# Fitting a minibinder to phosphoglycerate mutase

The target is a phosphoglycerate mutase from Pseudomonadota: MRLYLVRHPVTLAYTDVCYGSADVPVSEDEREACLAKLLANTGLPVGLPLYSSPLSRCADFARRLAESWGVAPPQLDARLREMDFGQWEQREWARIPRSEVDAWVADLIGYRPGRGENVLEMAHRVLSFRDEIAAQGRDACVVCHAGTIRLLLAAQGRASVEEAALAAARSTLRIGHGELFVLPLSR

The starting binder is a 90-residue miniprotein: MSEFEKWLEENKERIKEVVEKVEKTGNPDLNFYLEFALSAIENGEEELAKEALEKVEKKLEEIEKGELDEEKLSEVVSKLFINHIAVNWG

The two are predicted to dock like this:
């Protein structure tokens, strides 16, 4: 079976600011432009079961996709949310103290930026969702975030959540807004 | 075969040598930078991979000459990481 992973459209948030789990909006124009490009992508089967992060940048986009396919609204799942960056959220990336960045570099999967989540905790919830969907044995489409997609892809071929978390934390993979990734899952 | 795939084939012994040298240093910041470069290679990020590999090689030369500024390397790694997070995890 396969998961079809899509990152939400570009948001109205300032690009130099950390938002993480904060609920930032996408303009109607950007959402609809992103949707048109996704609907034209022949790599995405029409009418798949649809799951989404509950954050509005994902959920609003996923609802529009479901409407365009003529299927039921997306199932919202909190395990698909972006990483909670705690007190880093709404700060400029450039203003985050170097000592906090160094602490994260020294403990990639255990450090909690802004006293939020760490990568290992996020990996556990994201991969719990993956395992639940894999047990259903049917293809699905998932609208979520860069961190979520990164973890799902990094877990490919790895049995350990810890190894997947570490691989995700080190991954330089570019994940574009509205970009489609196809993840094969074993049954 | 892509131009990047040709570059990788042409440079595989160079890359292997860099990996071995970094391992011998035992330097955690340099190892982090190398892992960043290897991830860029794995993900087909051609410009990032080439730039990162060159920077690791320059730091290896500085170590061999006894000239490495460890605080500067630590600062570079911190900036590299936070920029990576901002682009790829937010």
């Amino acid at each position: 079976m396969r998961l079809y992973l899509v990152r939400h459209p570009v948001t109205l948030a300032y690009t130099d600011v950390c938002y993480g789990s904060a609920d930032v909006p996408v303009s109607e124009d950007e959402r609809e432009a992103c949707l048109a490009k996704l609907l034209a992508n022949t790599g995405l089967p029409v009418g798949l079961p649809l799951y989404s992060s509950p954050l509005s940048r994902c959920a609003d986009f996923a609802r529009r996709l479901a409407e365009s396919w003529g299927v039921a609204p997306p199932q919202l799942d909190a395990r698909l949310r972006e990483m909670d960056f705690g007190q880093w959220e709404q700060r400029e990336w450039a203003r985050i103290p170097r000592s906090e960045v160094d602490a994260w570099v020294a403990d990639l999967i255990g450090y909690r930026p802004g006293r939020g989540e760490n990568v290992l905790e996020m990996a556990h919830r994201v991969l719990s969702f993956r395992d639940e969907i894999a047990a259903q044995g049917r293809d699905a489409c998932v609208v979520c975030h860069a961190g979520t997609i990164r973890l799902l892809l990094a877990a490919q071929g790895r049995a350990s959540v810890e190894e997947a978390a570490l691989a995700a934390a080190r991954s330089t993979l570019r994940i574009g807004h509205g970009e489609l990734f196809v993840l094969p899952l074993s049954r | 075969m892509s131009e990047f795939e040709k570059w990788l084939e042409e440079n595989k012994e160079r890359i292997k040598e860099v990996v071995e040298k970094v391992e011998k240093t035992g330097n955690p910041d340099l190892n982090f930078y190398l892992e960043f470069a290897l991830s860029a290679i794995e993900n087909g990020e051609e410009e990032l991979a080439k730039e990162a590999l060159e920077k690791v090689e320059k730091k290896l030369e500085e170590i061999e000459k006894g000239e490495l500024d460890e605080e500067k390397l630590s600062e570079v790694v911190s900036k590299l990481f936070i920029n990576h997070i901002a682009v790829n995890w937010g």

The binder approached mainly through two helices. Helix 2 lay along the target's R170 to R174 stretch. Helix 4 crossed the target's W93, R98, V101, W104 and V105, ending with binder W89 in a largely hydrophobic pocket that includes target M83, V119, M122 and L151. All structures and effects on binding described here came from calculation, not experiment.

## 1. S39A and E71N

Binder S39 hydrogen-bonded to target R170 and T172, while E71 formed a salt bridge with target R98. The variant was predicted to bind worse than the starting design. A39 only grazed its neighbors, and N71 reached R98 through a backbone hydrogen bond. Losing either the hydroxyl or the charge could explain the drop.

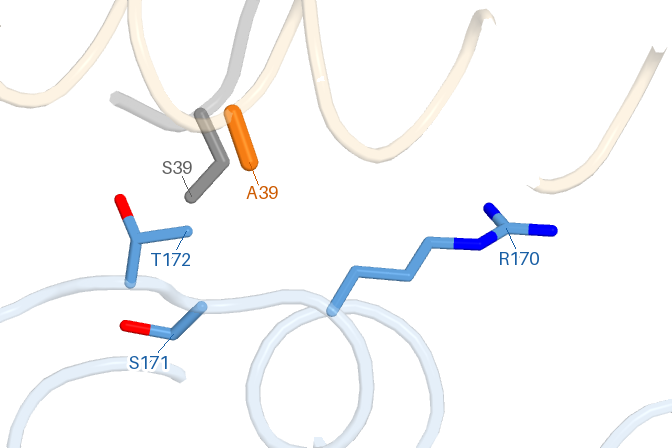
S39A beside target R170, S171 and T172, with the old side chain gray, the new one orange and target residues blue. Throughout, dashed lines are the polar contacts of just the one model drawn; some don't hold up in repeat predictions, and the text doesn't count them.

## 2. N43M and E45W

Binder N43 rested against target L173, and E45 paired with target R174. The calculation strongly disfavored these mutations. M43 still touched L173, but W45 gave up the salt bridge and settled on target T172, which binder L48 no longer reached. A bulky ring may suit this polar edge poorly, though methionine could share the blame.

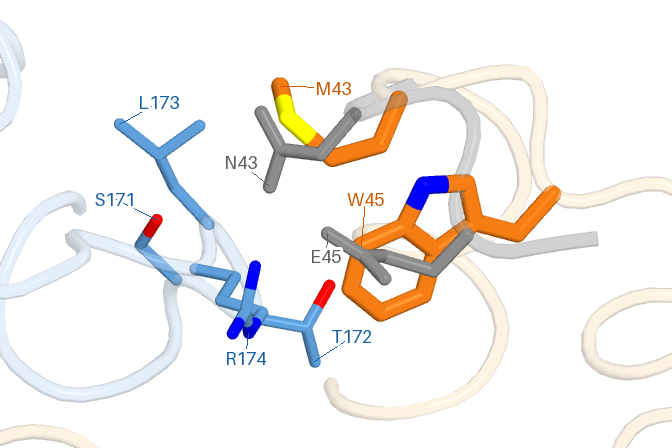
E45W and N43M near target S171 through R174.

## 3. N43Q and I85L

Binder N43 touched target L173, and I85 sat among the target's aromatic F85, W93 and W104. The predicted effect was negative. Q43 kept its contact, but L85 lost F85, and binder L48 again left target T172. Leucine's different branching may fit the aromatic cluster less well.

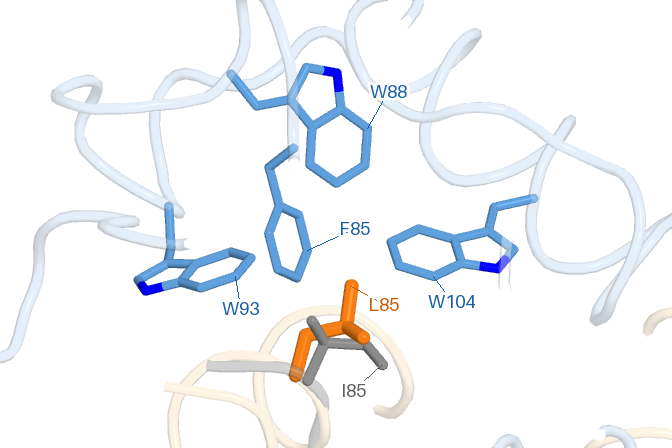
I85L among target F85, W88, W93 and W104.

## 4. E45D and N88I

Binder E45 was salt-bridged to target R174, while N88 lay against target R150 and hydrogen-bonded to it through the backbone. Predicted binding was essentially unchanged. D45 kept the salt bridge and I88 kept the R150 contacts, as might be expected when charge is conserved and a hydrogen bond needs no side chain.

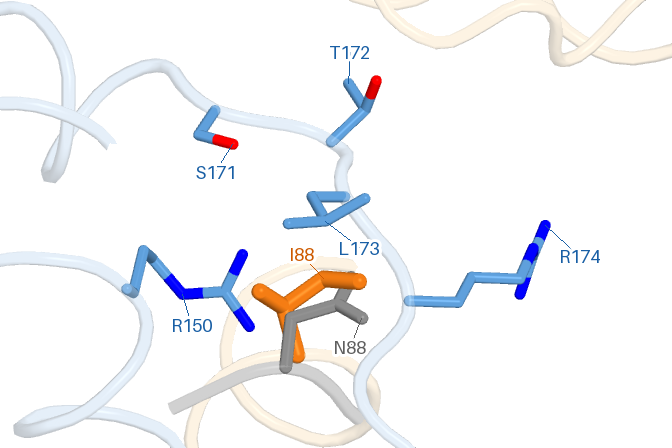
N88I with target R150 and S171 through R174.

## 5. E75H and G90S

Binder E75 only brushed target R98, and the terminal G90 hardly reached target R7 and E82. The calculation showed no real preference. H75 leaned on R98, while S90 hydrogen-bonded to R7 and E82 and touched target Y19. These added contacts brought no evident gain, and the starting sequence remained the working design.

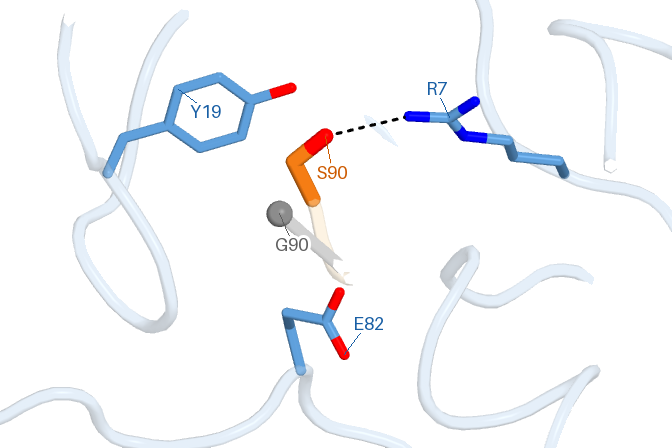
G90S near target R7, Y19 and E82.

## 6. F32L and F36Q

Binder F32 covered target V105 and L108, and F36 lay on target T172. Replacing both was predicted to impair binding. The new residues kept the same partners, but hydrogen bonds from binder S39 to the R170 backbone and from A40 to T172 disappeared. The rings may have buried more surface or held helix 2 in place.

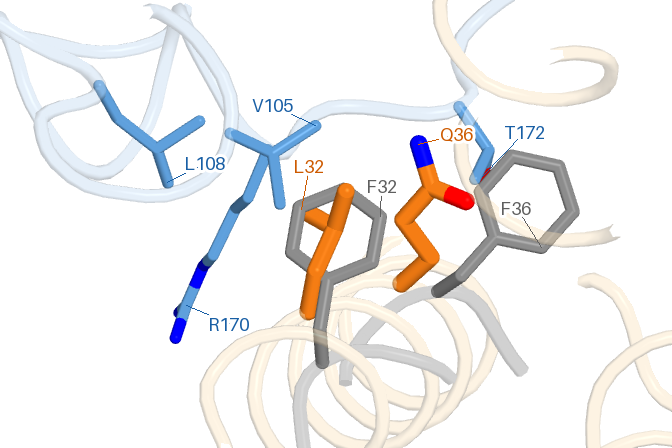
F32L and F36Q facing target V105, L108, R170 and T172.

## 7. N43M and H84S

Binder N43 contacted target L173, and H84 hydrogen-bonded to the backbone of target S171. This pair was disfavored by the calculation. M43 stayed on L173, but S84 lost the hydrogen bond, probably because serine is too short. Binder L48 also lost target T172, as in the other N43M variant.

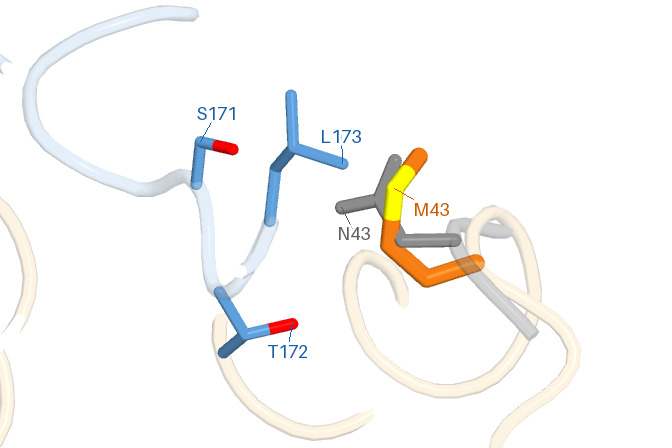
N43M beside target S171, T172 and L173.

## 8. S39A and G90Q

Binder S39 bonded to target R170 and T172, whereas G90 scarcely met the target. The variant was predicted to bind worse. Q90 hydrogen-bonded to the backbone of target V17 and Y19, but A39 again lost the serine's bonds. With both S39A variants falling behind, the missing hydroxyl was the likelier cause.

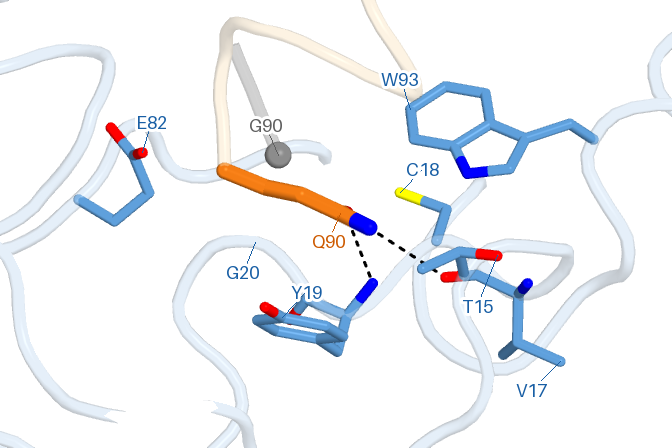
G90Q among target V17, C18, Y19, G20, E82 and W93.

## 9. N43R and L48K

Binder N43 and L48 rested on target L173 and T172, respectively. Here the predicted effect was negative. R43 moved close to the like-charged target R174, and K48 made no lasting contact. Charge repulsion and lost hydrophobic packing were both plausible causes.

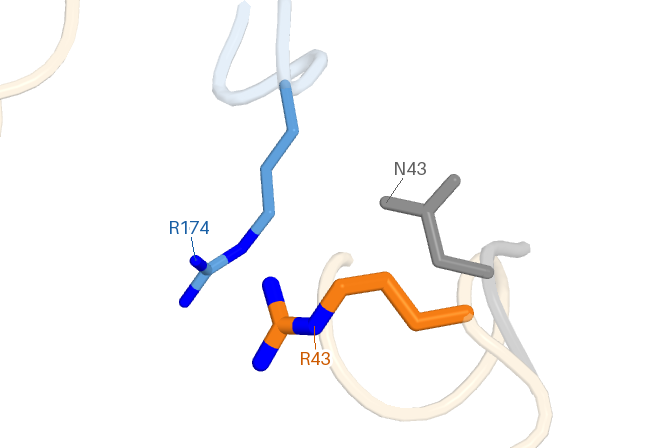
N43R near target R174, with the old binder laid onto the new pose.

## 10. V87K and N88R

Binder V87 had no consistent target contact, and N88 sat against target R150. The calculation favored the pair, which entered the working design. K87 lay against target W93. R88 kept the backbone bond to R150, added a hydrogen bond to the T172 backbone and lay alongside R174 despite their like charges.

The reach of these long side chains probably helped, though neither was tested alone. Binder H84 lost its bond to target S171, so that bond appeared dispensable here.

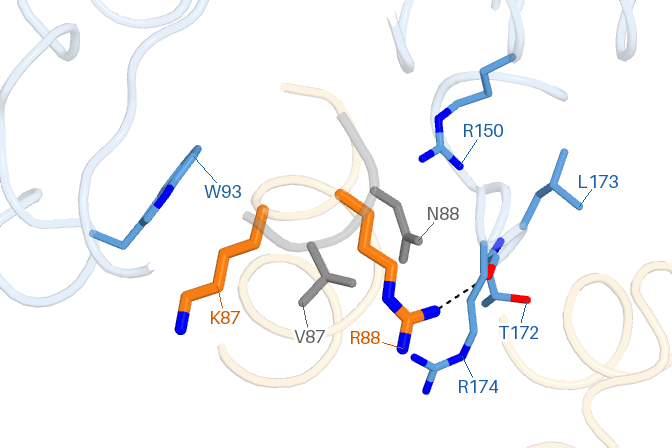
N88R and V87K with target W93, R150, T172, L173 and R174.

## 11. E45Q and G90Q

Binder E45 still paired with target R174, and G90 just skimmed target E82. These mutations were predicted to improve binding, and both were carried forward. Q45 traded the salt bridge for hydrogen bonds to target T172, while binder R88 lost its own bond there. Q90 bonded to the backbone of target V17, Y19 and G20 and nestled against C18, Y19, E82 and W93.

Glutamine's amide can both donate and accept hydrogen bonds, which suits exposed backbone. Unlike in variant 8, Q90 was now accompanied by an intact S39, but its contribution could not be separated from that of Q45.

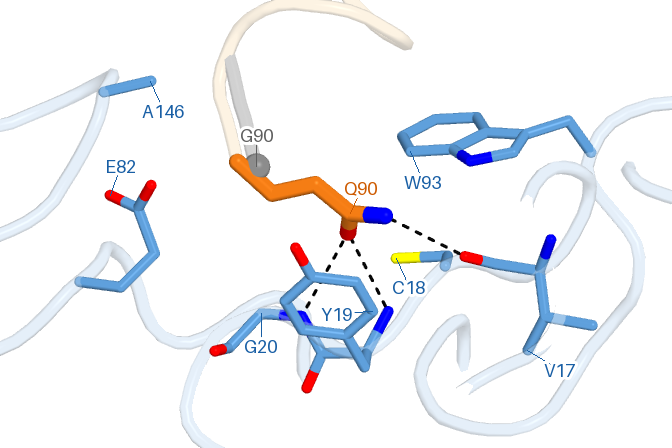
G90Q with target V17 through G20, E82, W93 and A146.

## 12. E35Q and E61K

Binder E35 formed a salt bridge with target R170, while E61 had no stable target partner. Predicted binding stayed about level, so the working design stood. Q35 still lay against R170, and K61 remained out of contact. The salt bridge seemed to contribute little.

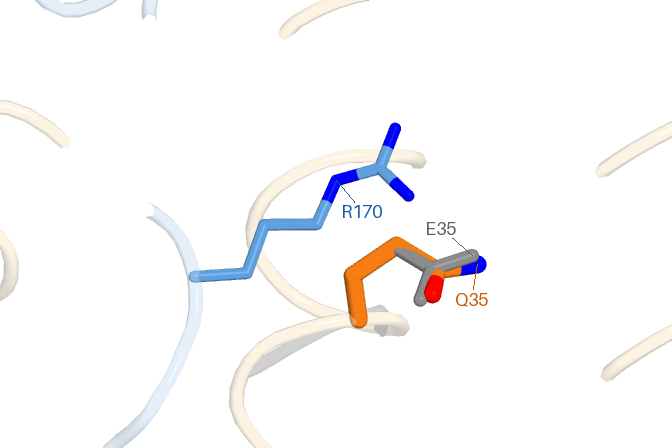
E35Q beside target R170.

## 13. S74D and Q90M

Binder S74 hydrogen-bonded to target R98, and Q90 to the backbone of target V17, Y19 and G20. The predicted effect was strongly negative. D74 formed no salt bridge, making only glancing contact with R98 and the like-charged target D102. M90 occupied much the same site as glutamine but lacked the amide needed for those bonds. Both losses may have mattered.

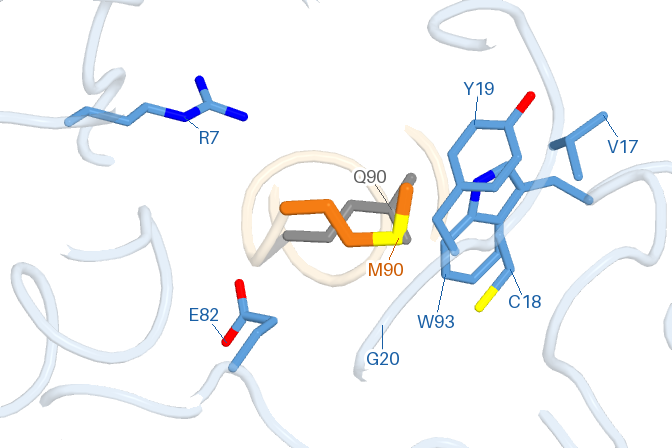
Q90M among target R7, V17 through G20, E82 and W93.

## 14. N31D and N43H

Binder N31 had no regular target contact, while N43 by now hydrogen-bonded to target S171 and T172 and touched L173. The calculation was indifferent to this variant, and it was not kept. D31 stayed clear of the target. H43 retained the S171 bond and L173 contact, suggesting that a compact polar ring can stand in for asparagine.

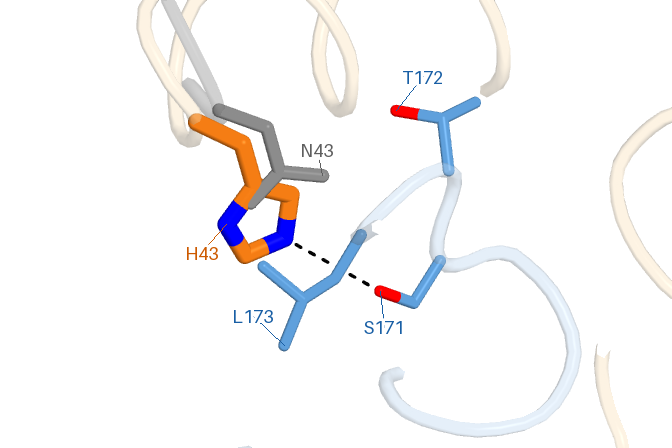
N43H next to target S171, T172 and L173.

## 15. L48I and F81H

Binder L48 touched target T172, and F81 spanned target W104, V105 and L108. The variant was predicted to bind far worse. I48 fell out of contact, and H81 touched V101 and V105 but lost W104 and L108. Binder S39 also lost its bond to the T172 backbone. Polar histidine was probably a poor match for this greasy patch, although L48I may have contributed.

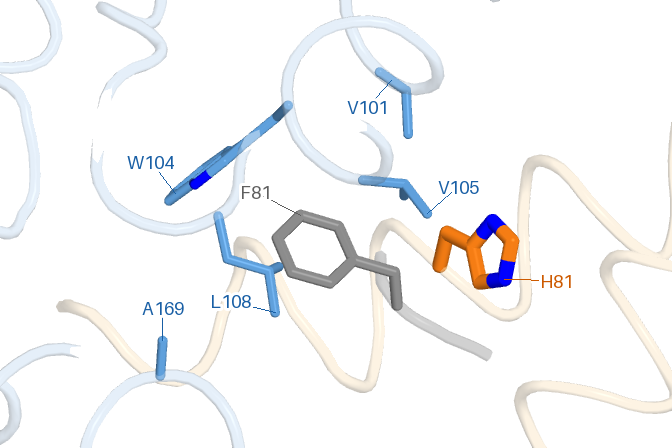
F81H facing target V101, W104, V105, L108 and A169.

## What this target wants from a binder

The best design was variant 11, carrying E45Q, V87K, N88R and G90Q, and it was predicted to bind far better than the start: MSEFEKWLEENKERIKEVVEKVEKTGNPDLNFYLEFALSAIENGQEELAKEALEKVEKKLEEIEKGELDEEKLSEVVSKLFINHIAKRWQ

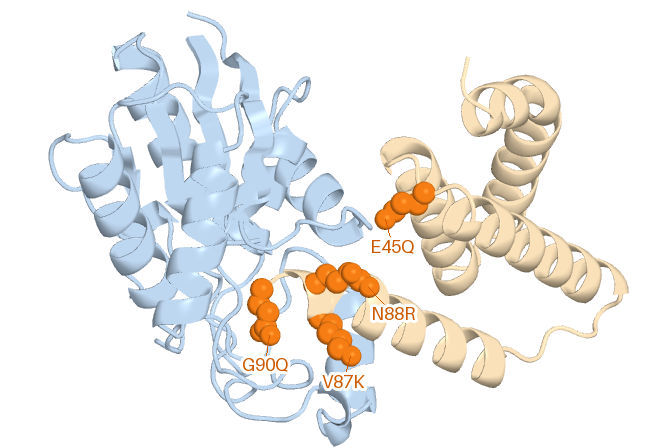
The final complex, with the target pale blue, the binder pale orange and the changed side chains as orange spheres.

The predictions favor hydrophobic side chains along helix 4, notably binder F81 against target W104, V105 and L108, along with I85. Binder I82 and W89 also carried the modelled interface, though neither was varied. On helix 2, the favored designs retained aromatic F32 and F36.

Around target S171 and T172, the calculations favor neutral hydrogen-bonding residues: serine at binder position 39, asparagine or histidine at 43 and glutamine at 45, with L48 packed alongside. At the binder's tip, they favor long K87 and R88, and glutamine at 90 to meet the backbone of target V17 to G20. The salt bridges from binder E35 and E45 appeared expendable.

The predictions argue against removing the hydroxyl at binder 39 or the amide at 90, placing tryptophan at 45 or aspartate at 74, using long side chains at 43, and replacing L48 or F81. Every mutation was tested as part of a pair, so these preferences remain inferences.